User: This nanobody covers a patch of helix, loop and short strand on a GDSL esterase/lipase from the grass family, along with the enzyme's C-terminal tail.

Target: MDLLFSDSDGFMQNLYNINVRKVILMGLPPVGCAPHFLEEYGSQSGECIDYINNVVIEFNYALRHMSNEFINQHPDSMISYCDTFEGSVDILNNRERYGFVTTTDACCGLGKYGGLIMCVLPQMACGDASTHVWWDEFHPTDAVNRILADNVWSGQHTKMCYPLDLQQMVKLKL

Starting binder: EVQLVESGGGLVQAGGSLRLSCVASGITISNNRIAWYRQPPGNERDWVATINSDKTGYADSVKGRFTVSRDNAKNTLYLQMNSLEPEDTATYYCWDYYNNIWGQGTLVTVSS

Here is the predicted structure of the unmutated complex.
Amino acid sequence: MDLLFSDSDGFMQNLYNINVRKVILMGLPPVGCAPHFLEEYGSQSGECIDYINNVVIEFNYALRHMSNEFINQHPDSMISYCDTFEGSVDILNNRERYGFVTTTDACCGLGKYGGLIMCVLPQMACGDASTHVWWDEFHPTDAVNRILADNVWSGQHTKMCYPLDLQQMVKLKL
Amino acid sequence: EVQLVESGGGLVQAGGSLRLSCVASGITISNNRIAWYRQPPGNERDWVATINSDKTGYADSVKGRFTVSRDNAKNTLYLQMNSLEPEDTATYYCWDYYNNIWGQGTLVTVSS
Repeated sequence: MDLLFSDSDGFMQNLYNINVRKVILMGLPPVGCAPHFLEEYGSQSGECIDYINNVVIEFNYALRHMSNEFINQHPDSMISYCDTFEGSVDILNNRERYGFVTTTDACCGLGKYGGLIMCVLPQMACGDASTHVWWDEFHPTDAVNRILADNVWSGQHTKMCYPLDLQQMVKLKL
Repeated sequence: EVQLVESGGGLVQAGGSLRLSCVASGITISNNRIAWYRQPPGNERDWVATINSDKTGYADSVKGRFTVSRDNAKNTLYLQMNSLEPEDTATYYCWDYYNNIWGQGTLVTVSS
């Protein structure tokens, strides 16, 4: 946590030093819902791993706080925090609305949730990746990434970025 | 309810001065990041100046001519505009960064 936090603060300062003034800062997703962690922690019915997600939530809180401190020191900067955690939870909690069959099973991989052994042969993947939230043990499908990208752009499915989405941010000239 | 109300716009000759006001309600301006933006006719909104607590920042086009300040007792932000040029003609808005709330704007016209 401290090392990652320190690296993130230095990264934003480096961007500022090369005249970057508009930043979209993406929080971490609910990693404890990924098939790898469901397998590793023995999730019985596909429940996300709270221990992992609580660590992610604490990291995201620190990241957002650091970004607020940064913009306080740099009046010519604009940073939107995109709450990927909550945007992903919206998908996981509303799978039918988004057209997903499963929120727990990887399209490609072996094990109860497809998260025990990594995707070795793409030919052994599920028949339609767009029905799955997870492509493999760690990675969301293109279908999920498109939904998240729509939210970053305009909050099409749910408001995810604060204070501005990307569409609003690009309209403001610095 | 957060509201920002700009005033003080008008017609002024090049080289003149104006002072704009932005009165806030529903927030305390000393605890917030408030910015001035301007929208020239037919263009996008351009950043002018920002105040965060004690930090201020200015766009290059206005540095040395414009000054942002506040009066915490009146919960009011000011933009002092000196040495006005025709290129400064725009509708001026104040913006509450954290709440993403804009005022309705005040028109400044700088004539040659």

How do they meet?

Expert: The binder's CDR1 and CDR2 face the target's stretch from Ile71 to Ser77, CDR3 reaches target Ile71, Met78 and Pro163, and the framework lies along the tail, Leu172 to Leu174. Numbering is sequential along each chain, not by an antibody scheme. All structures and binding effects here are computed predictions, not measurements. Each design is compared with its parent, the best so far.

User: What is your verdict on phenylalanine in place of the binder's Tyr97?

Expert: Very unfavourable; predicted binding falls sharply. In CDR3, Tyr97 rests against target Ile71, Met78 and Pro163 and hydrogen-bonds to the Ile79 backbone. Phenylalanine lacks the hydroxyl, which may matter here, but this design has no reliable pose to inspect.

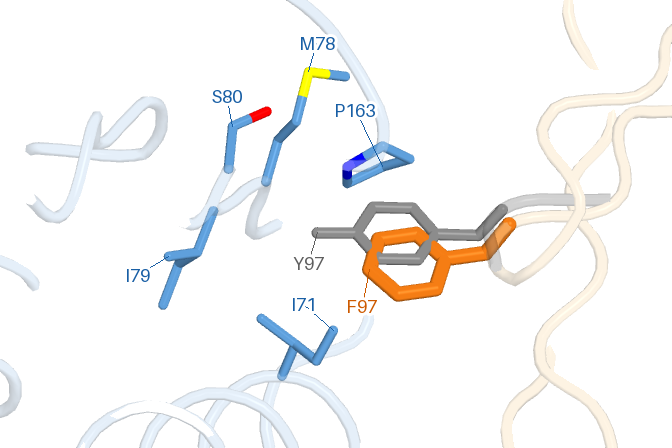
Phenylalanine (orange) in place of Tyr97 (gray), overlaid on the parent's pose, with target Ile71, Met78, Ile79 and Pro163 in blue. In every panel, a dashed line is a polar contact in that particular model; the text counts only contacts that most of the models share.

User: What would you expect from alanine in place of Tyr98?

Expert: Expect weaker binding. This CDR3 tyrosine covers target Ile71 and hydrogen-bonds to Asn72, whereas alanine only grazes target Pro163. A methyl group is probably too small to cover the helix.

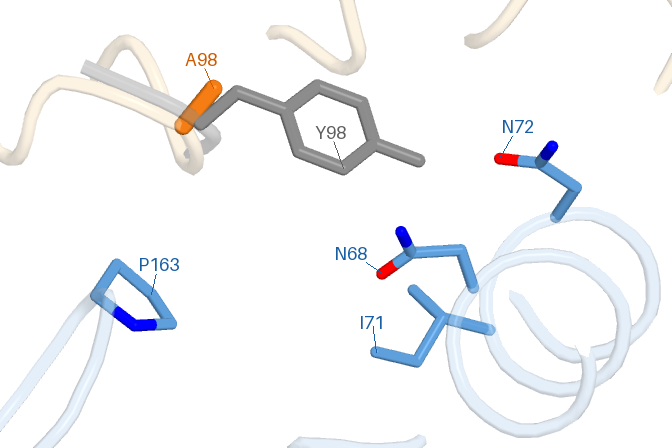
Alanine in place of Tyr98, with target Ile71, Asn72 and Pro163.

User: I'm considering proline in place of Tyr97. Better or worse than the parent?

Expert: Far worse in the prediction, with no dependable pose. Proline removes the aromatic ring and constrains the backbone, either of which could unsettle CDR3.

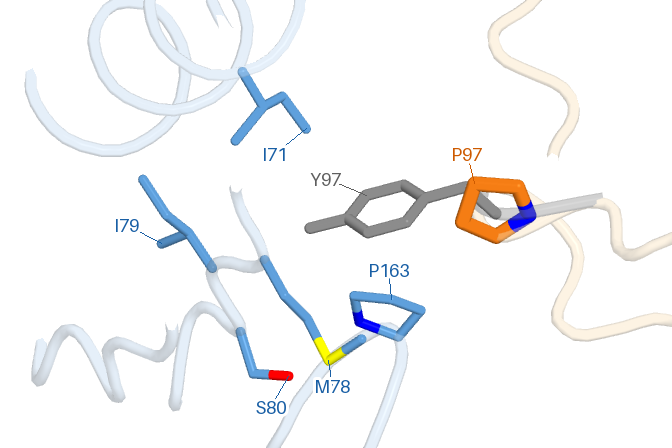
Proline in place of Tyr97, overlaid on the parent's pose beside target Ile71, Met78 and Pro163.

User: Is tryptophan in place of Tyr98 favourable or unfavourable?

Expert: Favourable, as modelled. Tryptophan gives up the hydrogen bond to target Asn72 but spreads across Asn68 as well as Ile71. Together with the alanine result, this suggests that covering the helix matters more than that bond. This design becomes the parent.

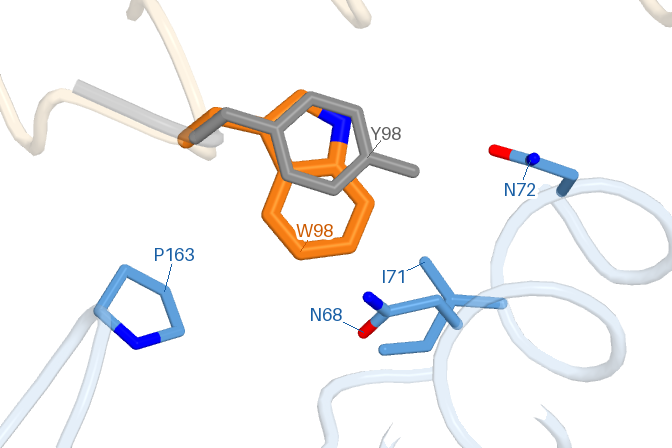
Tryptophan in place of Tyr98, with target Asn68, Ile71 and Asn72.

User: Does phenylalanine in place of Tyr97 outperform this parent?

Expert: No, it is predicted to underperform. The ring still meets target Ile71 and Pro163, but loses the Met78 contact and the bond to the Ile79 backbone. In this setting, the hydroxyl may help seat the ring.

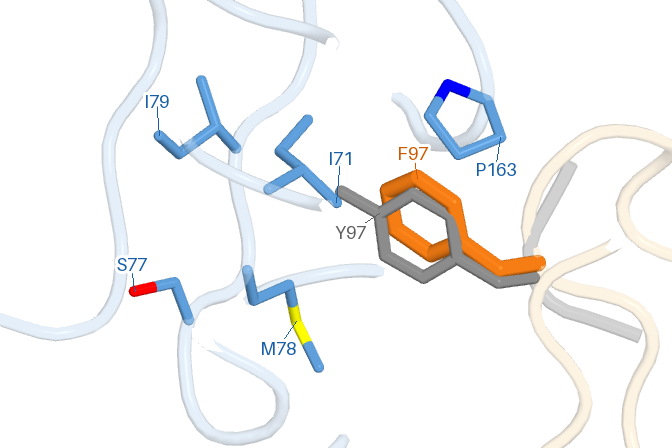
Phenylalanine in place of Tyr97, with target Ile71, Met78, Ile79 and Pro163.

User: How would you judge lysine in place of Arg33?

Expert: Neutral; predicted binding is flat. The CDR1 arginine hydrogen-bonds to the target backbone at Ile71, His74, Pro75 and Ser77. Lysine loses the Pro75 bond but keeps the others, so either positive group seems to suit these carbonyls. The parent keeps arginine.

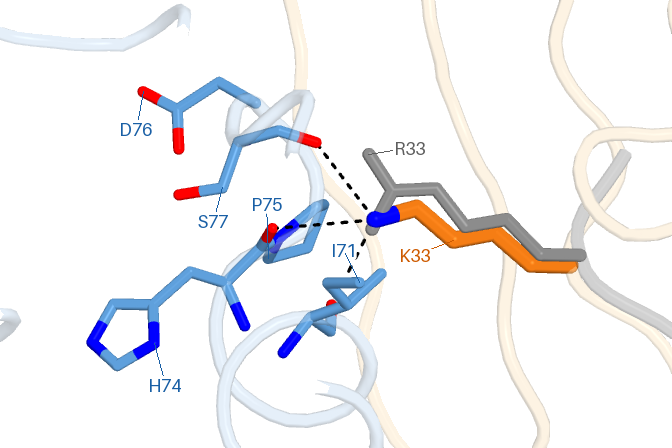
Lysine in place of Arg33, with target Ile71, His74, Pro75 and Ser77.

User: What should I expect with tyrosine in place of Gly57?

Expert: Expect weaker binding, most likely. Glycine in CDR2 hardly reaches target Pro75, and tyrosine presses against it. However, binder Arg33 loses its bonds to target Ile71 and His74, and binder Arg45 its backbone bond to target Lys173. The bulky ring may nudge the binder out of position.

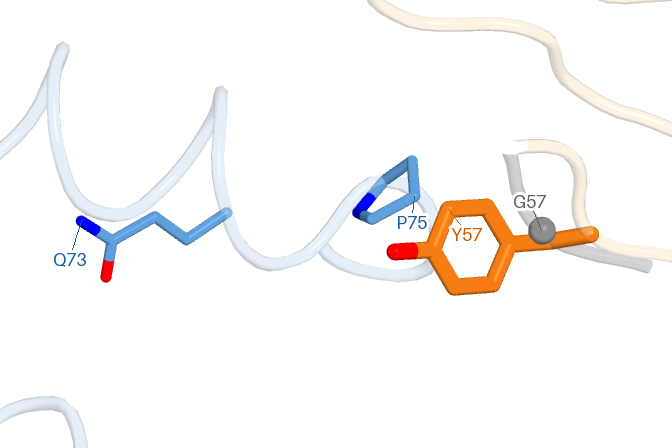
Tyrosine in place of Gly57, with target Gln73 and Pro75.

User: Would glycine in place of Tyr97 bind better or worse?

Expert: Much worse; computed binding drops steeply, and no convincing pose emerges. Glycine leaves nothing to fill the space among target Ile71, Met78 and Pro163, and probably loosens CDR3.

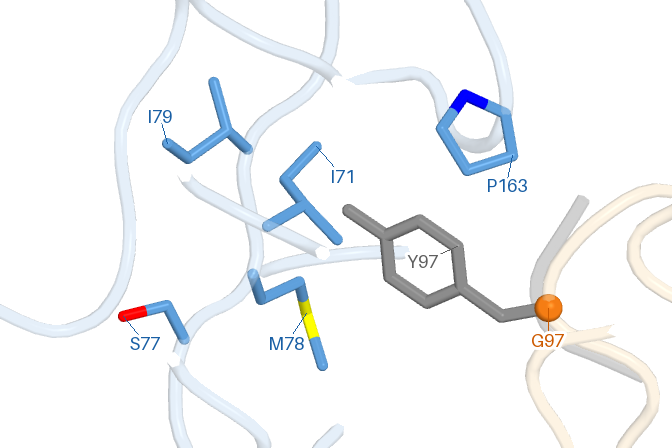
Glycine in place of Tyr97, overlaid on the parent's pose beside target Ile71, Met78 and Pro163.

User: State whether proline in place of Tyr97 is favourable with binder Trp98 present.

Expert: Strongly unfavourable in the prediction, again without a trustworthy pose. The neighbouring tryptophan apparently cannot make up for the packing and hydrogen bond that tyrosine supplies.

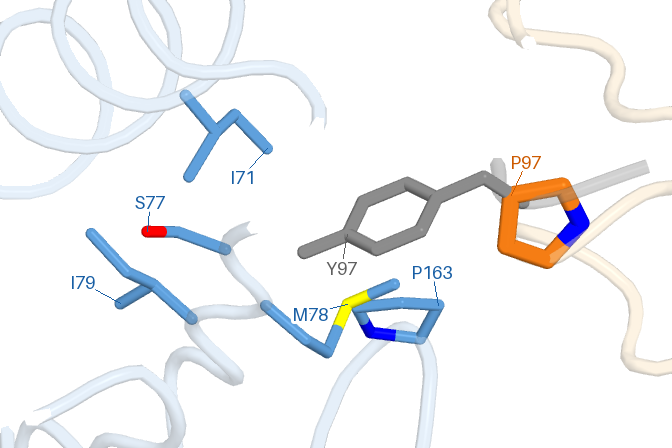
Proline in place of Tyr97, with target Ile71, Met78, Ile79 and Pro163.

User: Does valine in place of Asn52 outperform the parent?

Expert: Yes, it is predicted to. The CDR2 asparagine hydrogen-bonds to the backbone of target Asn72, while valine nestles against Asn72 and Pro75. A compact nonpolar group plausibly suits the proline ring and costs less to bury than an amide. Val52 is carried forward.

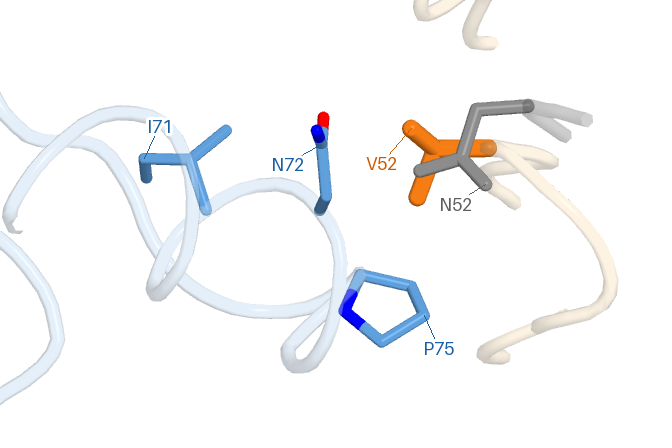
Valine in place of Asn52, with target Asn72 and Pro75.

User: What is the verdict on lysine in place of Arg33 in this parent?

Expert: Favourable; predicted binding goes up. As before, lysine keeps the bonds to target Ile71, His74 and Ser77 and drops the one to Pro75. The contacts don't explain the gain, though the parent now has Val52 against the same stretch. Lys33 is kept.

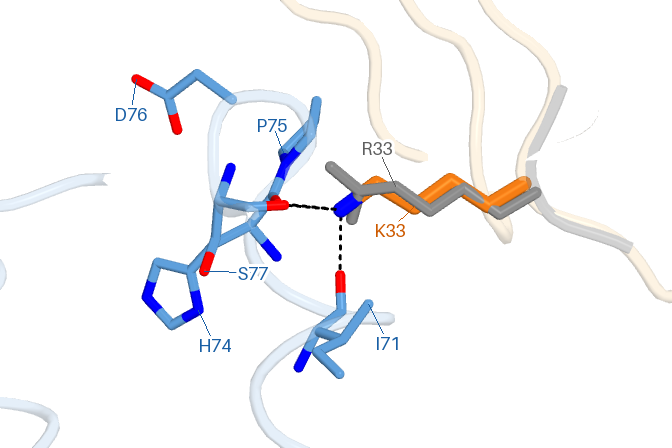
Lysine in place of Arg33, with target Ile71, His74, Pro75 and Ser77.

User: What would you expect from valine in place of Thr50?

Expert: Expect binding to weaken. At this CDR2 position, both residues touch target Pro75. Despite new bonds elsewhere, binder Lys33 loses its bond to target Ile71, and binder Arg45 and Trp47 lose their backbone pairing with target Lys173. Exchanging a hydroxyl for a methyl may shift the fit, but the local contact doesn't show why.

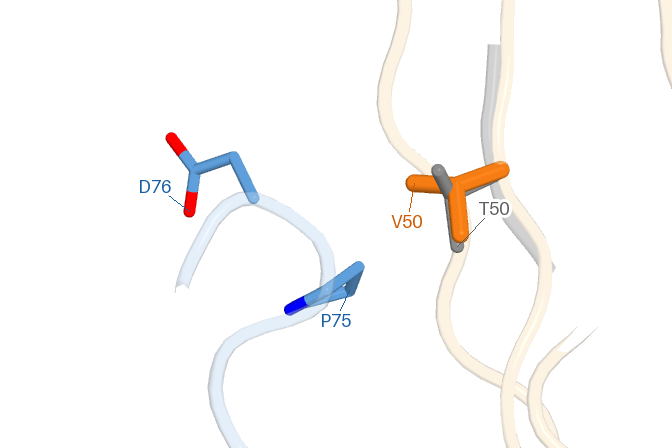
Valine in place of Thr50, with target Pro75 and Asp76.

User: Suppose I order alanine in place of Val52, serine in place of Lys55 and arginine in place of Tyr97 together. Better or worse?

Expert: Far worse, by prediction, with no credible pose. In the parent, Val52 and Lys55 both lean on target Pro75. Shortening them likely sacrifices packing, while arginine brings charge to the largely nonpolar site of Tyr97. No single mutation can be assigned the blame.

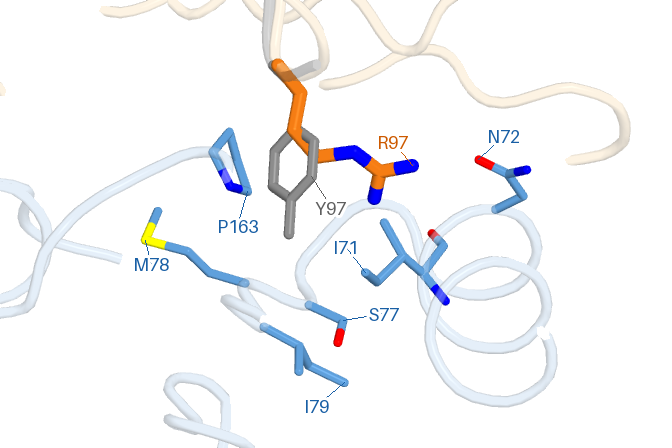
Arginine in place of Tyr97, overlaid on the parent's pose beside target Ile71, Met78 and Pro163.

User: Is lysine in place of Thr56 favourable or unfavourable?

Expert: Neither; it looks neutral in the model. Both side chains at this CDR2 position only brush target Pro75, so the charge seems to have little to act on. Thr56 stays.

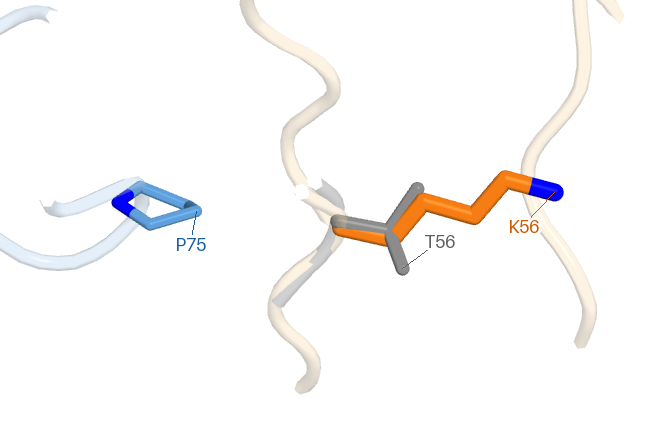
Lysine in place of Thr56, with target Pro75.

User: Does aspartate in place of Thr28 outperform the parent?

Expert: No, they are predicted to perform alike. This CDR1 position makes no lasting contact with the target in either form, and the parent keeps threonine.

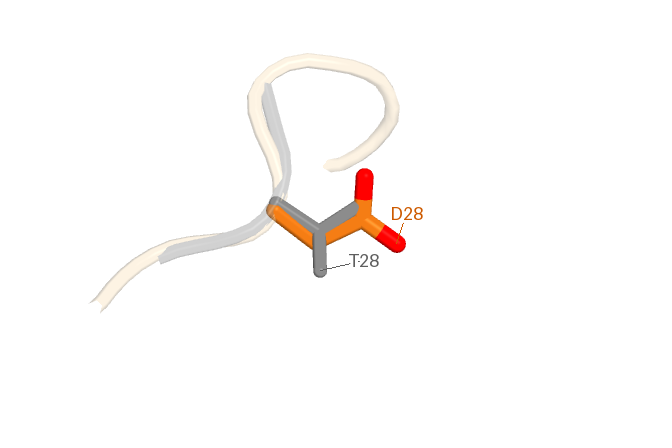
Aspartate in place of Thr28, with no target residue near enough to draw.

User: What is your verdict on glutamate in place of Ser53, serine in place of Gly57 and phenylalanine in place of Tyr97 together?

Expert: Favourable; predicted binding rises, and all three are kept. In CDR2, Glu53 only skims target Asn72, as serine does, while Ser57 settles against target Pro75 and Asp76, perhaps fitting where tyrosine is too large. Phe97 loses the bond to target Ile79 but retains Ile71, Met78 and Pro163.

Target Lys173 also trades its backbone pairing with binder Arg45 and Trp47 for a hydrogen bond from binder Tyr37 and a salt bridge with binder Asp46. That trade accompanies valine at position 50 too, so it cannot by itself explain the gain. The credit belongs to the combination.

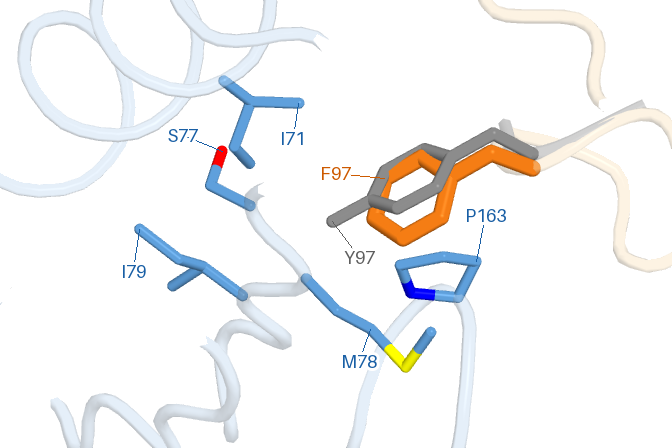
Phenylalanine in place of Tyr97, with target Ile71, Met78, Ile79 and Pro163.

User: Which design is best overall?

Expert: The one carrying Lys33, Val52, Glu53, Ser57, Phe97 and Trp98. It is predicted to bind far better than the start, with a confidently modelled interface.

Final binder: EVQLVESGGGLVQAGGSLRLSCVASGITISNNKIAWYRQPPGNERDWVATIVEDKTSYADSVKGRFTVSRDNAKNTLYLQMNSLEPEDTATYYCWDFWNNIWGQGTLVTVSS

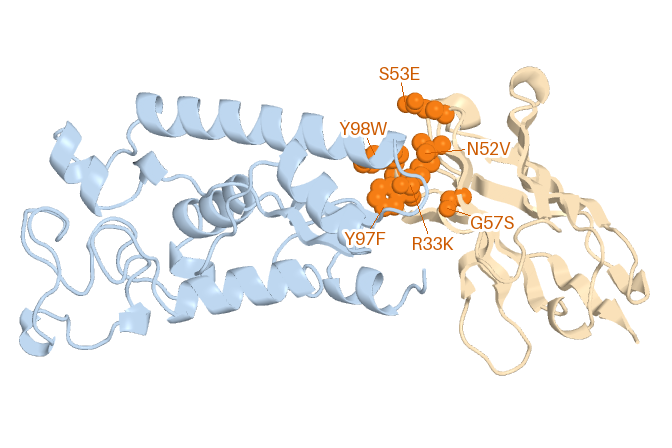
The whole final complex, with the target pale blue, the binder pale orange and side chains that differ from the start as orange spheres.

User: What does this target want from a binder?

Expert: The predictions favour aromatic rings in CDR3: one at binder position 97 against target Ile71, Met78 and Pro163, and tryptophan at 98 across the helix. Tyrosine is the safer choice at 97, since phenylalanine loses alone and wins only in combination.

Around target Pro75, they favour a positive hydrogen-bond donor at binder position 33, preferably lysine once valine occupies 52, with threonine at 50 and a small residue at 57. Binder Tyr37, Trp47, Trp95 and Trp102 cover the target's tail, and binder Glu44 and Asp46 pair with its Lys173, though no mutation tests these.

They disfavour glycine or proline at binder position 97, and possibly arginine, along with alanine at 98, valine at 50 and a bulky ring at 57.